The starting design is an 80-residue minibinder that lays its first two helices against a largely helical surface of a bacterial DUF3791 domain-containing protein.

Target sequence: MDEKSQIIYMQTRLTRLAAERWKMSLPQVATLFEEKGVYHYIAKMWDLFHVEGDLAVLDDVKQYLDAKGATCG

Starting design: SFKSKFYAKFIVLLAKYEESGKEELALQFAELLAMVIKGLEEGELSKEQAEEIFAEYKEDFLKAGGDEEDFDNFKSFMLQ

Backbone model:
């Protein structure tokens, strides 16, 4: 599976995990992630994120969102 | 942008399949999305060629238990 497919699948897994952990619906998380540039951020940080565990990546995404003034969960 | 509007909708579809335990479908859709986005952005893929790619993936998607309407809606969003 190529890198672009791997990034898309991580974006997918993080959307599901965020919805579960932050008690949001999938559409709510996906809208938030698109509007705040989280999907781009995951792609930009791929060299780091692909060697982390998904929950560690989600923590990094939460910190990114906090820096953007978003409040989740 | 066109890509932003569909990205969230596509990710929700993939996440629903991944959440329901249909991980193979989610992976297949991720590969399809990556192939089509790259091809269309780089000008290496015509709409006709994209249709052929969707047709190839559709059979596998349905065999794995995917919903035909979900697939057709996804294709329409990608090719509009």

The binder's first helix meets target residues including Q11, T12, R16, L26 and Y39, while its second covers the target's N-terminal stretch from M1 to Y9. All structures and effects on binding described here are computational predictions, not measurements. Mutations always refer to the binder, and each variant is built on and compared with the current lead, the best design so far.

## Variant 1

Problem: L33, in the binder's second helix, rests against target I8. Is L33K worth synthesizing for tighter binding?

Solution: No, it is predicted to bind far worse, and no reliable complex emerges. A charged lysine is probably a poor partner for the hydrophobic isoleucine.

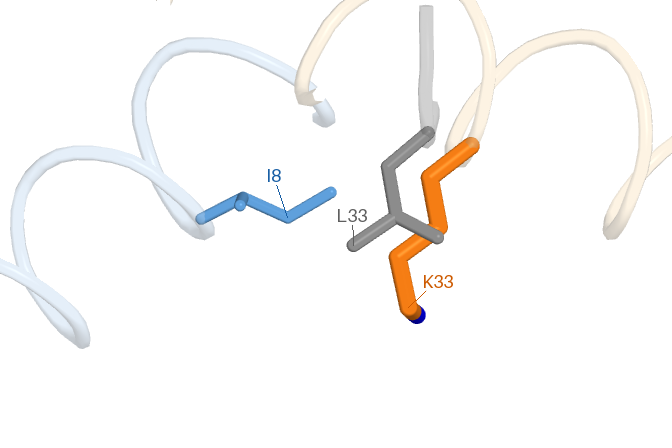
L33K beside target I8, with the old side chain in gray, the new one in orange and target residues in blue. Only one of the repeated predictions is pictured each time, with dashes for its possible hydrogen bonds; the text counts only contacts that most of the models share.

## Variant 2

Problem: A8, in the binder's first helix, touches target A30. Is A8L likely to make the binder stickier?

Solution: No, it is predicted to be less sticky. Leucine reaches target A30 and T31, but binder Y7 loses its hydrogen bond to target Q11, perhaps because the extra bulk nudges the helix.

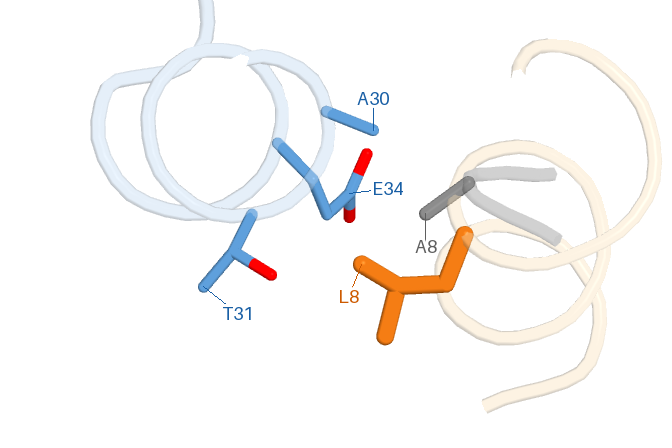
A8L with target A30, T31 and E34.

## Variant 3

Problem: Binder E18, in the first helix, contacts target Y9 and forms a salt bridge with target R16. Is E18L likely to strengthen binding?

Solution: Yes, stronger binding is predicted, and this becomes the current lead. Leucine gives up the salt bridge but nestles among target Y9, T12, R13 and R16. The aromatic ring and the arginines' hydrocarbon stems seem to suit a nonpolar partner.

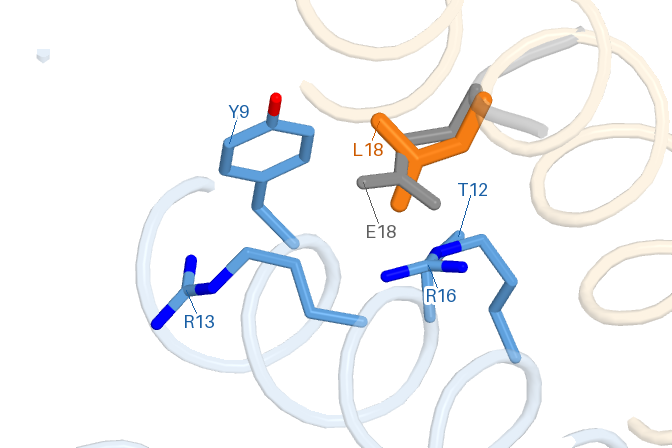
E18L with target Y9, T12, R13 and R16.

## Variant 4

Problem: Binder E31, in the second helix, lies against target M1. Would E31K bind any differently from the current lead?

Solution: No, predicted binding is essentially the same, so the lead stays. Lysine also touches target M1, suggesting that charge matters little here.

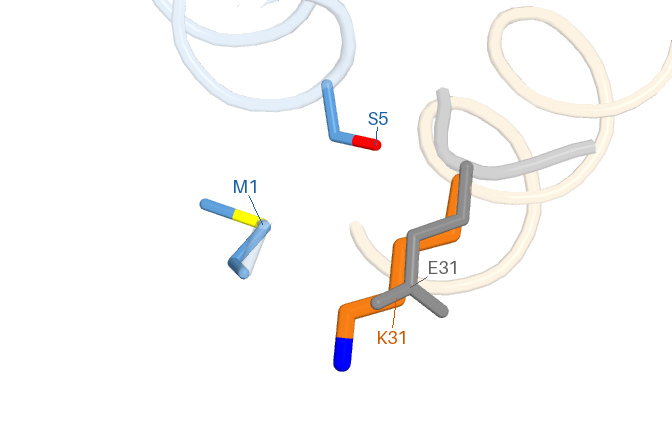
E31K with target M1 and S5.

## Variant 5

Problem: Binder A15 touches target L26, and binder L27 meets target M1 and Y9. Binder I37 contacts target K4, which binder K38 only grazes. Does A15I/L27F/I37F/K38R hold on as well as the current lead?

Solution: Yes, about as well in the prediction, but it is not kept. Binder I15 adds target T12 and T15, and binder F27 meets target I8 and Y9, while F37 and R38 find no lasting partner. Elsewhere, the binder's backbone gains hydrogen bonds to target E34, but some first-helix packing disappears. Gains and losses may cancel.

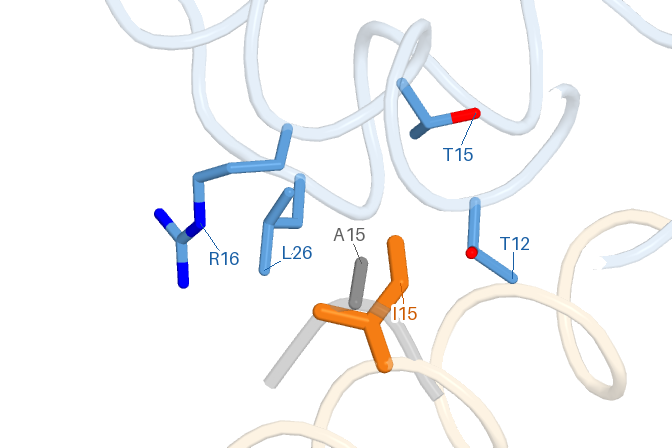
A15I with target T12, T15, R16 and L26.

## Variant 6

Problem: Binder E19 touches target R16, and binder A30 now meets target I8 and Y9. Binder F10 and L40 have no consistent target partner. Is F10L/E19Q/A30I/L40Q worth making for tighter binding?

Solution: Yes, it is expected to bind better and becomes the current lead. Binder I30 spans target S5, I8 and Y9, binder Q19 only brushes the target, and L10 and Q40 stay off it. Binder E23 gains a hydrogen bond to target Y9, while binder K38 and E41 form salt bridges with target D2 and K4, respectively. Fuller packing at position 30 may help, but no mutation can be credited alone.

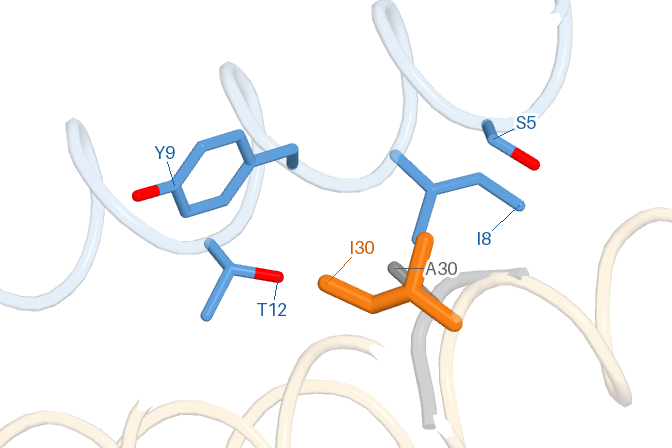
A30I with target S5, I8, Y9 and T12.

## Variant 7

Problem: Binder A15 sits against target L26, and binder L33 against target I8. Should A15Q/L33F be stickier?

Solution: No, it is predicted to be far less sticky. Glutamine hydrogen-bonds to the backbone of target T12, and phenylalanine still touches target I8. However, binder V12 loses target L26, and binder L18 loses target Y9 and T12. Either larger side chain could be disturbing the fit.

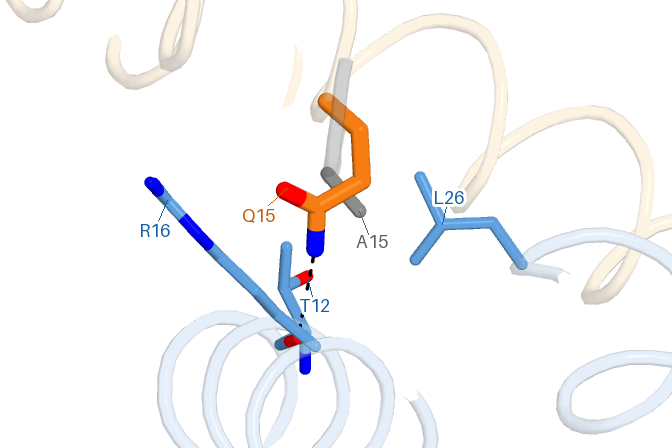
A15Q with target T12, R16 and L26.

## Variant 8

Problem: Binder Y7 hydrogen-bonds to target Q11 and leans on target Y39, while binder A34 touches target K4 and S5. Is Y7F/A34T likely to strengthen binding?

Solution: No, the computed effect is neutral, and the lead stays. Phenylalanine keeps the ring's packing without the hydrogen bond, while threonine gains a hydrogen bond to target S5. Binder E41 loses its salt bridge. These changes may offset one another or each be minor.

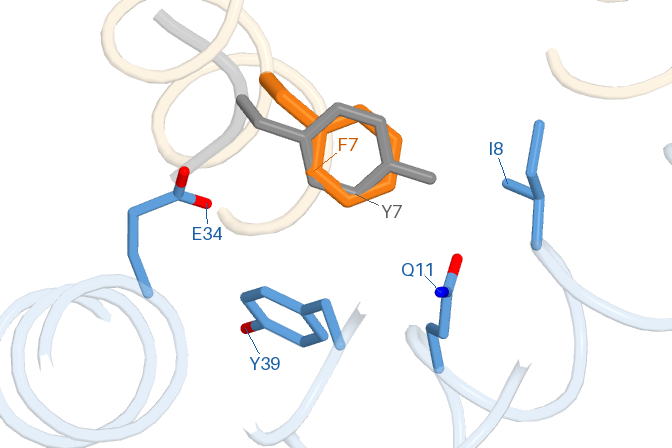
Y7F with target I8, Q11, E34 and Y39.

## Variant 9

Problem: Binder A34, in the second helix, still faces target K4 and S5. Would A34T alone change binding?

Solution: No, essentially no change is predicted, and it is not kept. Threonine again hydrogen-bonds to target S5, perhaps only repaying the cost of displacing water. Together with the previous variant, this suggests Y7F is also roughly neutral.

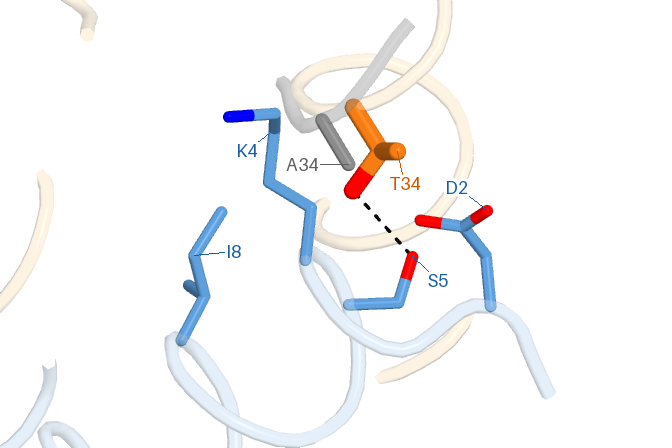
A34T with target D2, K4, S5 and I8.

## Variant 10

Problem: Binder I11, in the first helix, fits against target T15 and Y39. Does I11V hold on as well?

Solution: Yes, just as well by prediction, though the lead retains isoleucine. Valine keeps both partners, so a slightly smaller branched side chain appears sufficient.

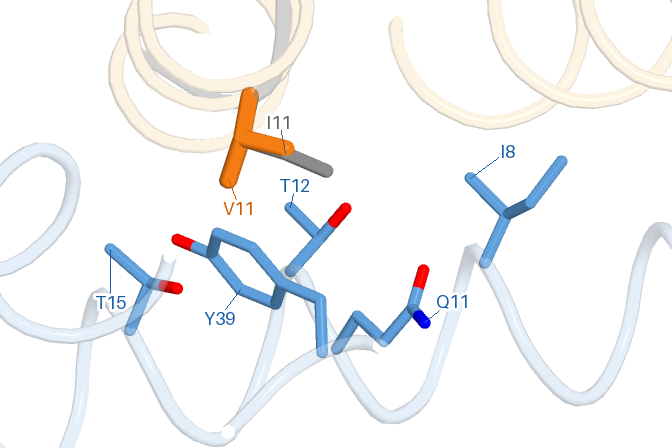
I11V with target I8, Q11, T12, T15 and Y39.

## Variant 11

Problem: Binder A8 meets target A30 and E34; binder L18 meets target Y9, T12 and R13; binder L27 meets target M1 and Y9; and binder E41 pairs with target K4. Is A8G/L18M/L27F/E41R worth synthesizing for tighter binding?

Solution: No, predicted binding is far worse. Glycine only grazes target E34, methionine shifts to target T12 and R16, and binder F27 and R41 disengage. Binder K38 also loses its salt bridge. Glycine may loosen the helix and arginine may repel target K4, but their effects cannot be separated.

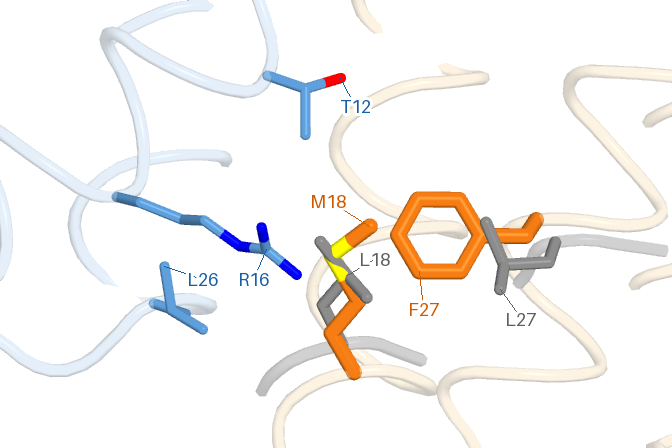
L18M and L27F with target T12, R16 and L26, the old binder overlaid on the new pose.

## Variant 12

Problem: Binder S4, in a loop, brushes target E34, and binder E41 forms a salt bridge with target K4. Is S4A/E41F likely to be stickier?

Solution: No, it is expected to be much less sticky. Alanine still brushes target E34, but phenylalanine finds no stable partner, and the salt bridges to target D2 and K4 vanish. Losing that charge pairing is a plausible cause, although E41F is not tested alone.

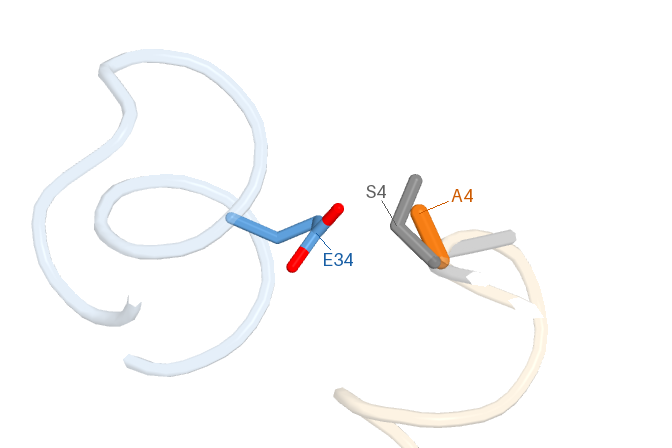
S4A with target E34.

## Variant 13

Problem: Binder A8 touches target A30 and E34; binder I11 touches target T15 and Y39; binder K16 skims target L26; and binder L27 touches target M1 and Y9. Is A8K/I11R/K16W/L27Y likely to strengthen binding?

Solution: No, it is predicted to weaken it greatly. Arginine hydrogen-bonds to target Q11 and tryptophan rests on target L26, but lysine makes only glancing contact and the new tyrosine misses target Y9. Binder Y7 loses target Q11 and Y39, possibly crowded out by its long, charged new neighbors.

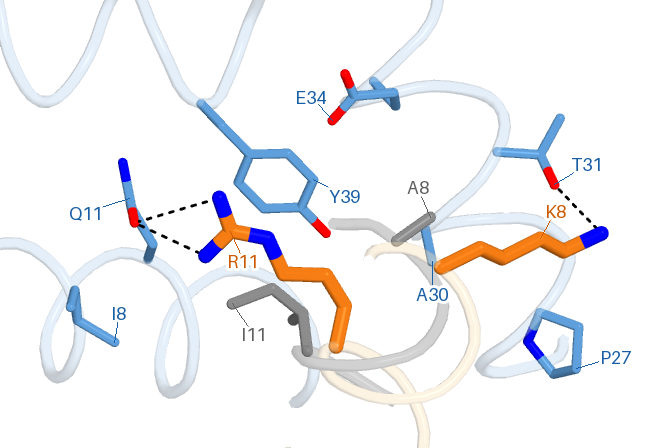
I11R and A8K with target residues including Q11, A30, T31 and Y39.

## Variant 14

Problem: Binder L14 contacts target T12, and binder L33 contacts target I8. Would L14M/L33P bind differently from the current lead?

Solution: Yes, far more weakly in the prediction. Methionine reaches target I8 and T12, but proline loses contact, and binder A8 and A34 shed packing. Proline lacks the backbone NH that a helix needs, so it may distort the second helix, though L14M could contribute.

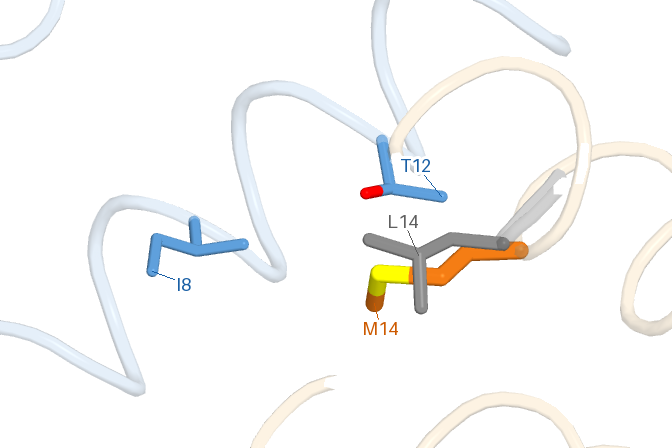
L14M with target I8 and T12.

## Variant 15

Problem: In the current lead, binder E31 only skims target M1 and S5. Does E31K hold on as well in this setting?

Solution: Yes, computed binding is about the same, and the lead stays. Lysine settles against target M1, while binder A8 loses its packing with target E34. Position 31 again seems indifferent to charge.

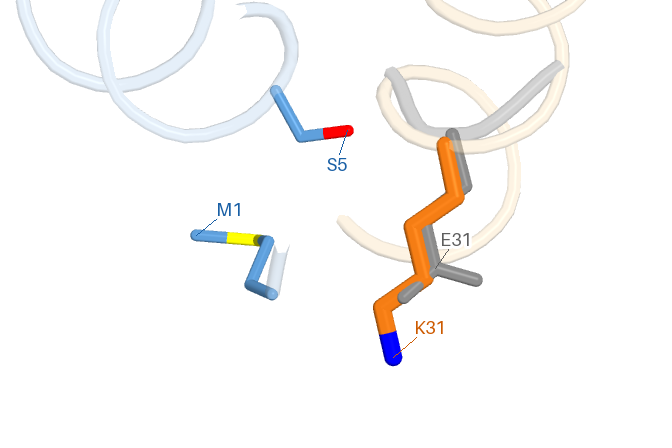
E31K with target M1 and S5.

## Variant 16

Problem: Binder L14, in the first helix, touches target T12, while binder M78, in the fourth, has no regular target contact. Is L14A/M78L worth making for tighter binding?

Solution: Yes, better binding is predicted, and it becomes the current lead. Alanine hardly reaches target T12, but binder I30 now contacts that residue, and binder L78 stays off the interface. Trimming position 14 may let the second helix settle closer, though an indirect effect of M78L is also possible.

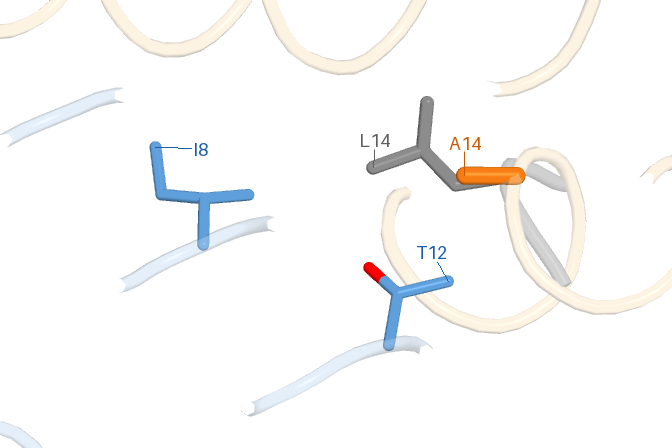
L14A with target I8 and T12.

## Variant 17

Problem: Binder I11 remains against target T15 and Y39. Is I11W likely to make the binder stickier?

Solution: No, it is predicted to be far less sticky, with no dependable bound arrangement. A site that accepts isoleucine or valine probably lacks room for tryptophan.

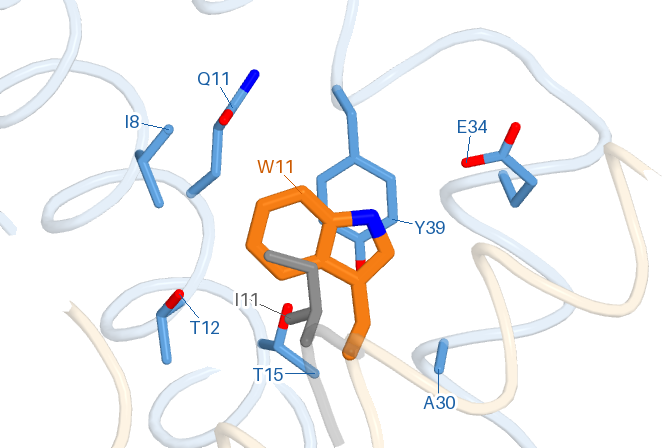
I11W with target residues including Q11, T15, E34 and Y39.

## Variant 18

Problem: Binder V12 touches target L26 and P27; binder Q19 touches target L26; binder E23 hydrogen-bonds to target Y9; and binder A34 touches target K4 and S5. Is V12W/Q19E/E23M/A34D likely to strengthen binding?

Solution: No, much weaker binding is predicted. The binder cannot be placed reliably, so contacts cannot identify the cause. Added bulk, added charges and the loss of a hydrogen-bonding group are all candidates.

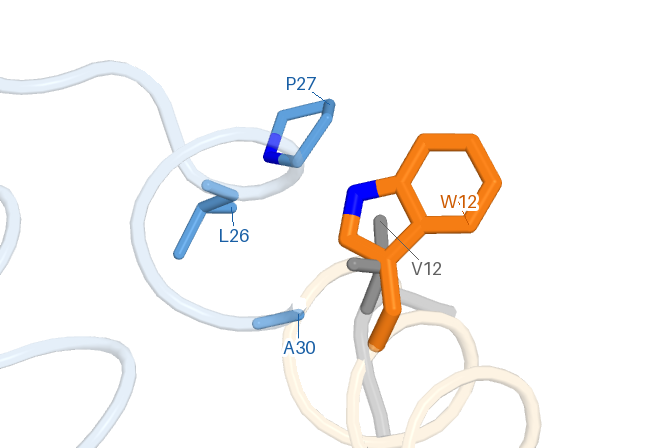
V12W with target L26, P27 and A30.

## Variant 19

Problem: Binder A14 grazes target T12, while binder K38 forms a salt bridge with target D2 and lies against target K4. Does A14V/K38I hold on as well as the current lead?

Solution: No, its predicted hold is far weaker. Neither new residue stays in contact with the target, and binder A8 loses its packing and backbone hydrogen bond with target E34. The missing charge pair, a branched side chain at position 14, or both may shift the binder.

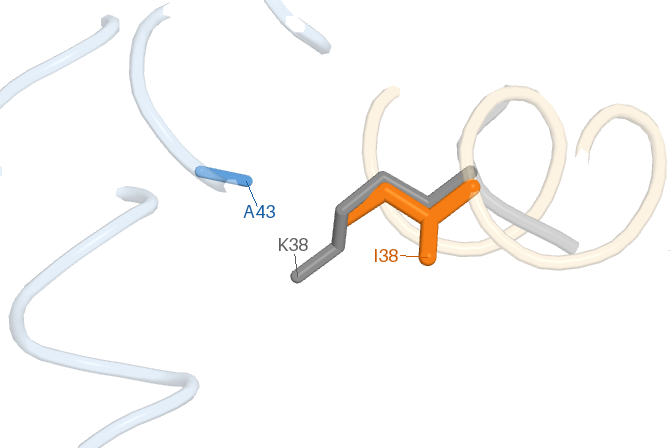
K38I with target A43, the old binder overlaid on the new pose.

## The final design

The best design is variant 16, which carries F10L/L14A/E18L/E19Q/A30I/L40Q/M78L. It is predicted to bind far better than the start, with a confidently modelled interface.

Final sequence: SFKSKFYAKLIVLAAKYLQSGKEELALQFIELLAMVIKGQEEGELSKEQAEEIFAEYKEDFLKAGGDEEDFDNFKSFLLQ

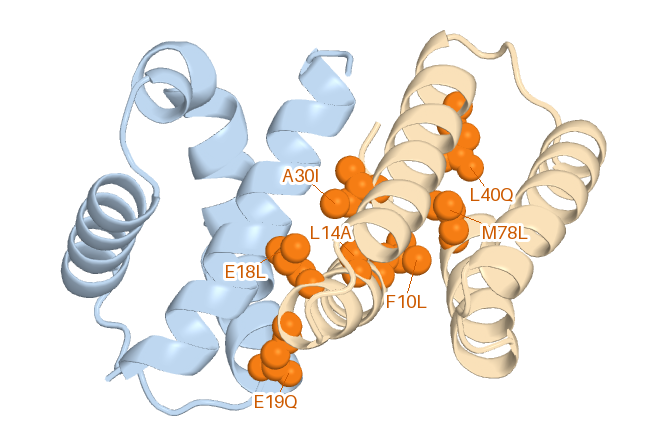
The whole final complex, with the target in pale blue, the binder in pale orange and side chains that differ from the start as orange spheres.

## What this target wants

The predictions favor a nonpolar center: binder L18 against target Y9, T12, R13 and R16, binder I30 across target S5, I8, Y9 and T12, and binder L33 on target I8. Of the retained mutations, only E18L is shown to help by itself.

Along the binder's first helix, they favor an aromatic ring at 7, alanine at 8 and a compact branched residue at 11, with the best design also carrying V12, A14 and A15. Polar partners line the edge: binder E23 with target Y9, binder K38 with target D2, and binder E41 with target K4. Binder position 31 tolerates either charge, and 34 accepts alanine or threonine.

The predictions argue against lysine at binder position 33 and added bulk at 8 or 11. Less directly, combined mutations warn against proline in the second helix and against replacing K38 or E41 with residues that cannot complement the target's charges.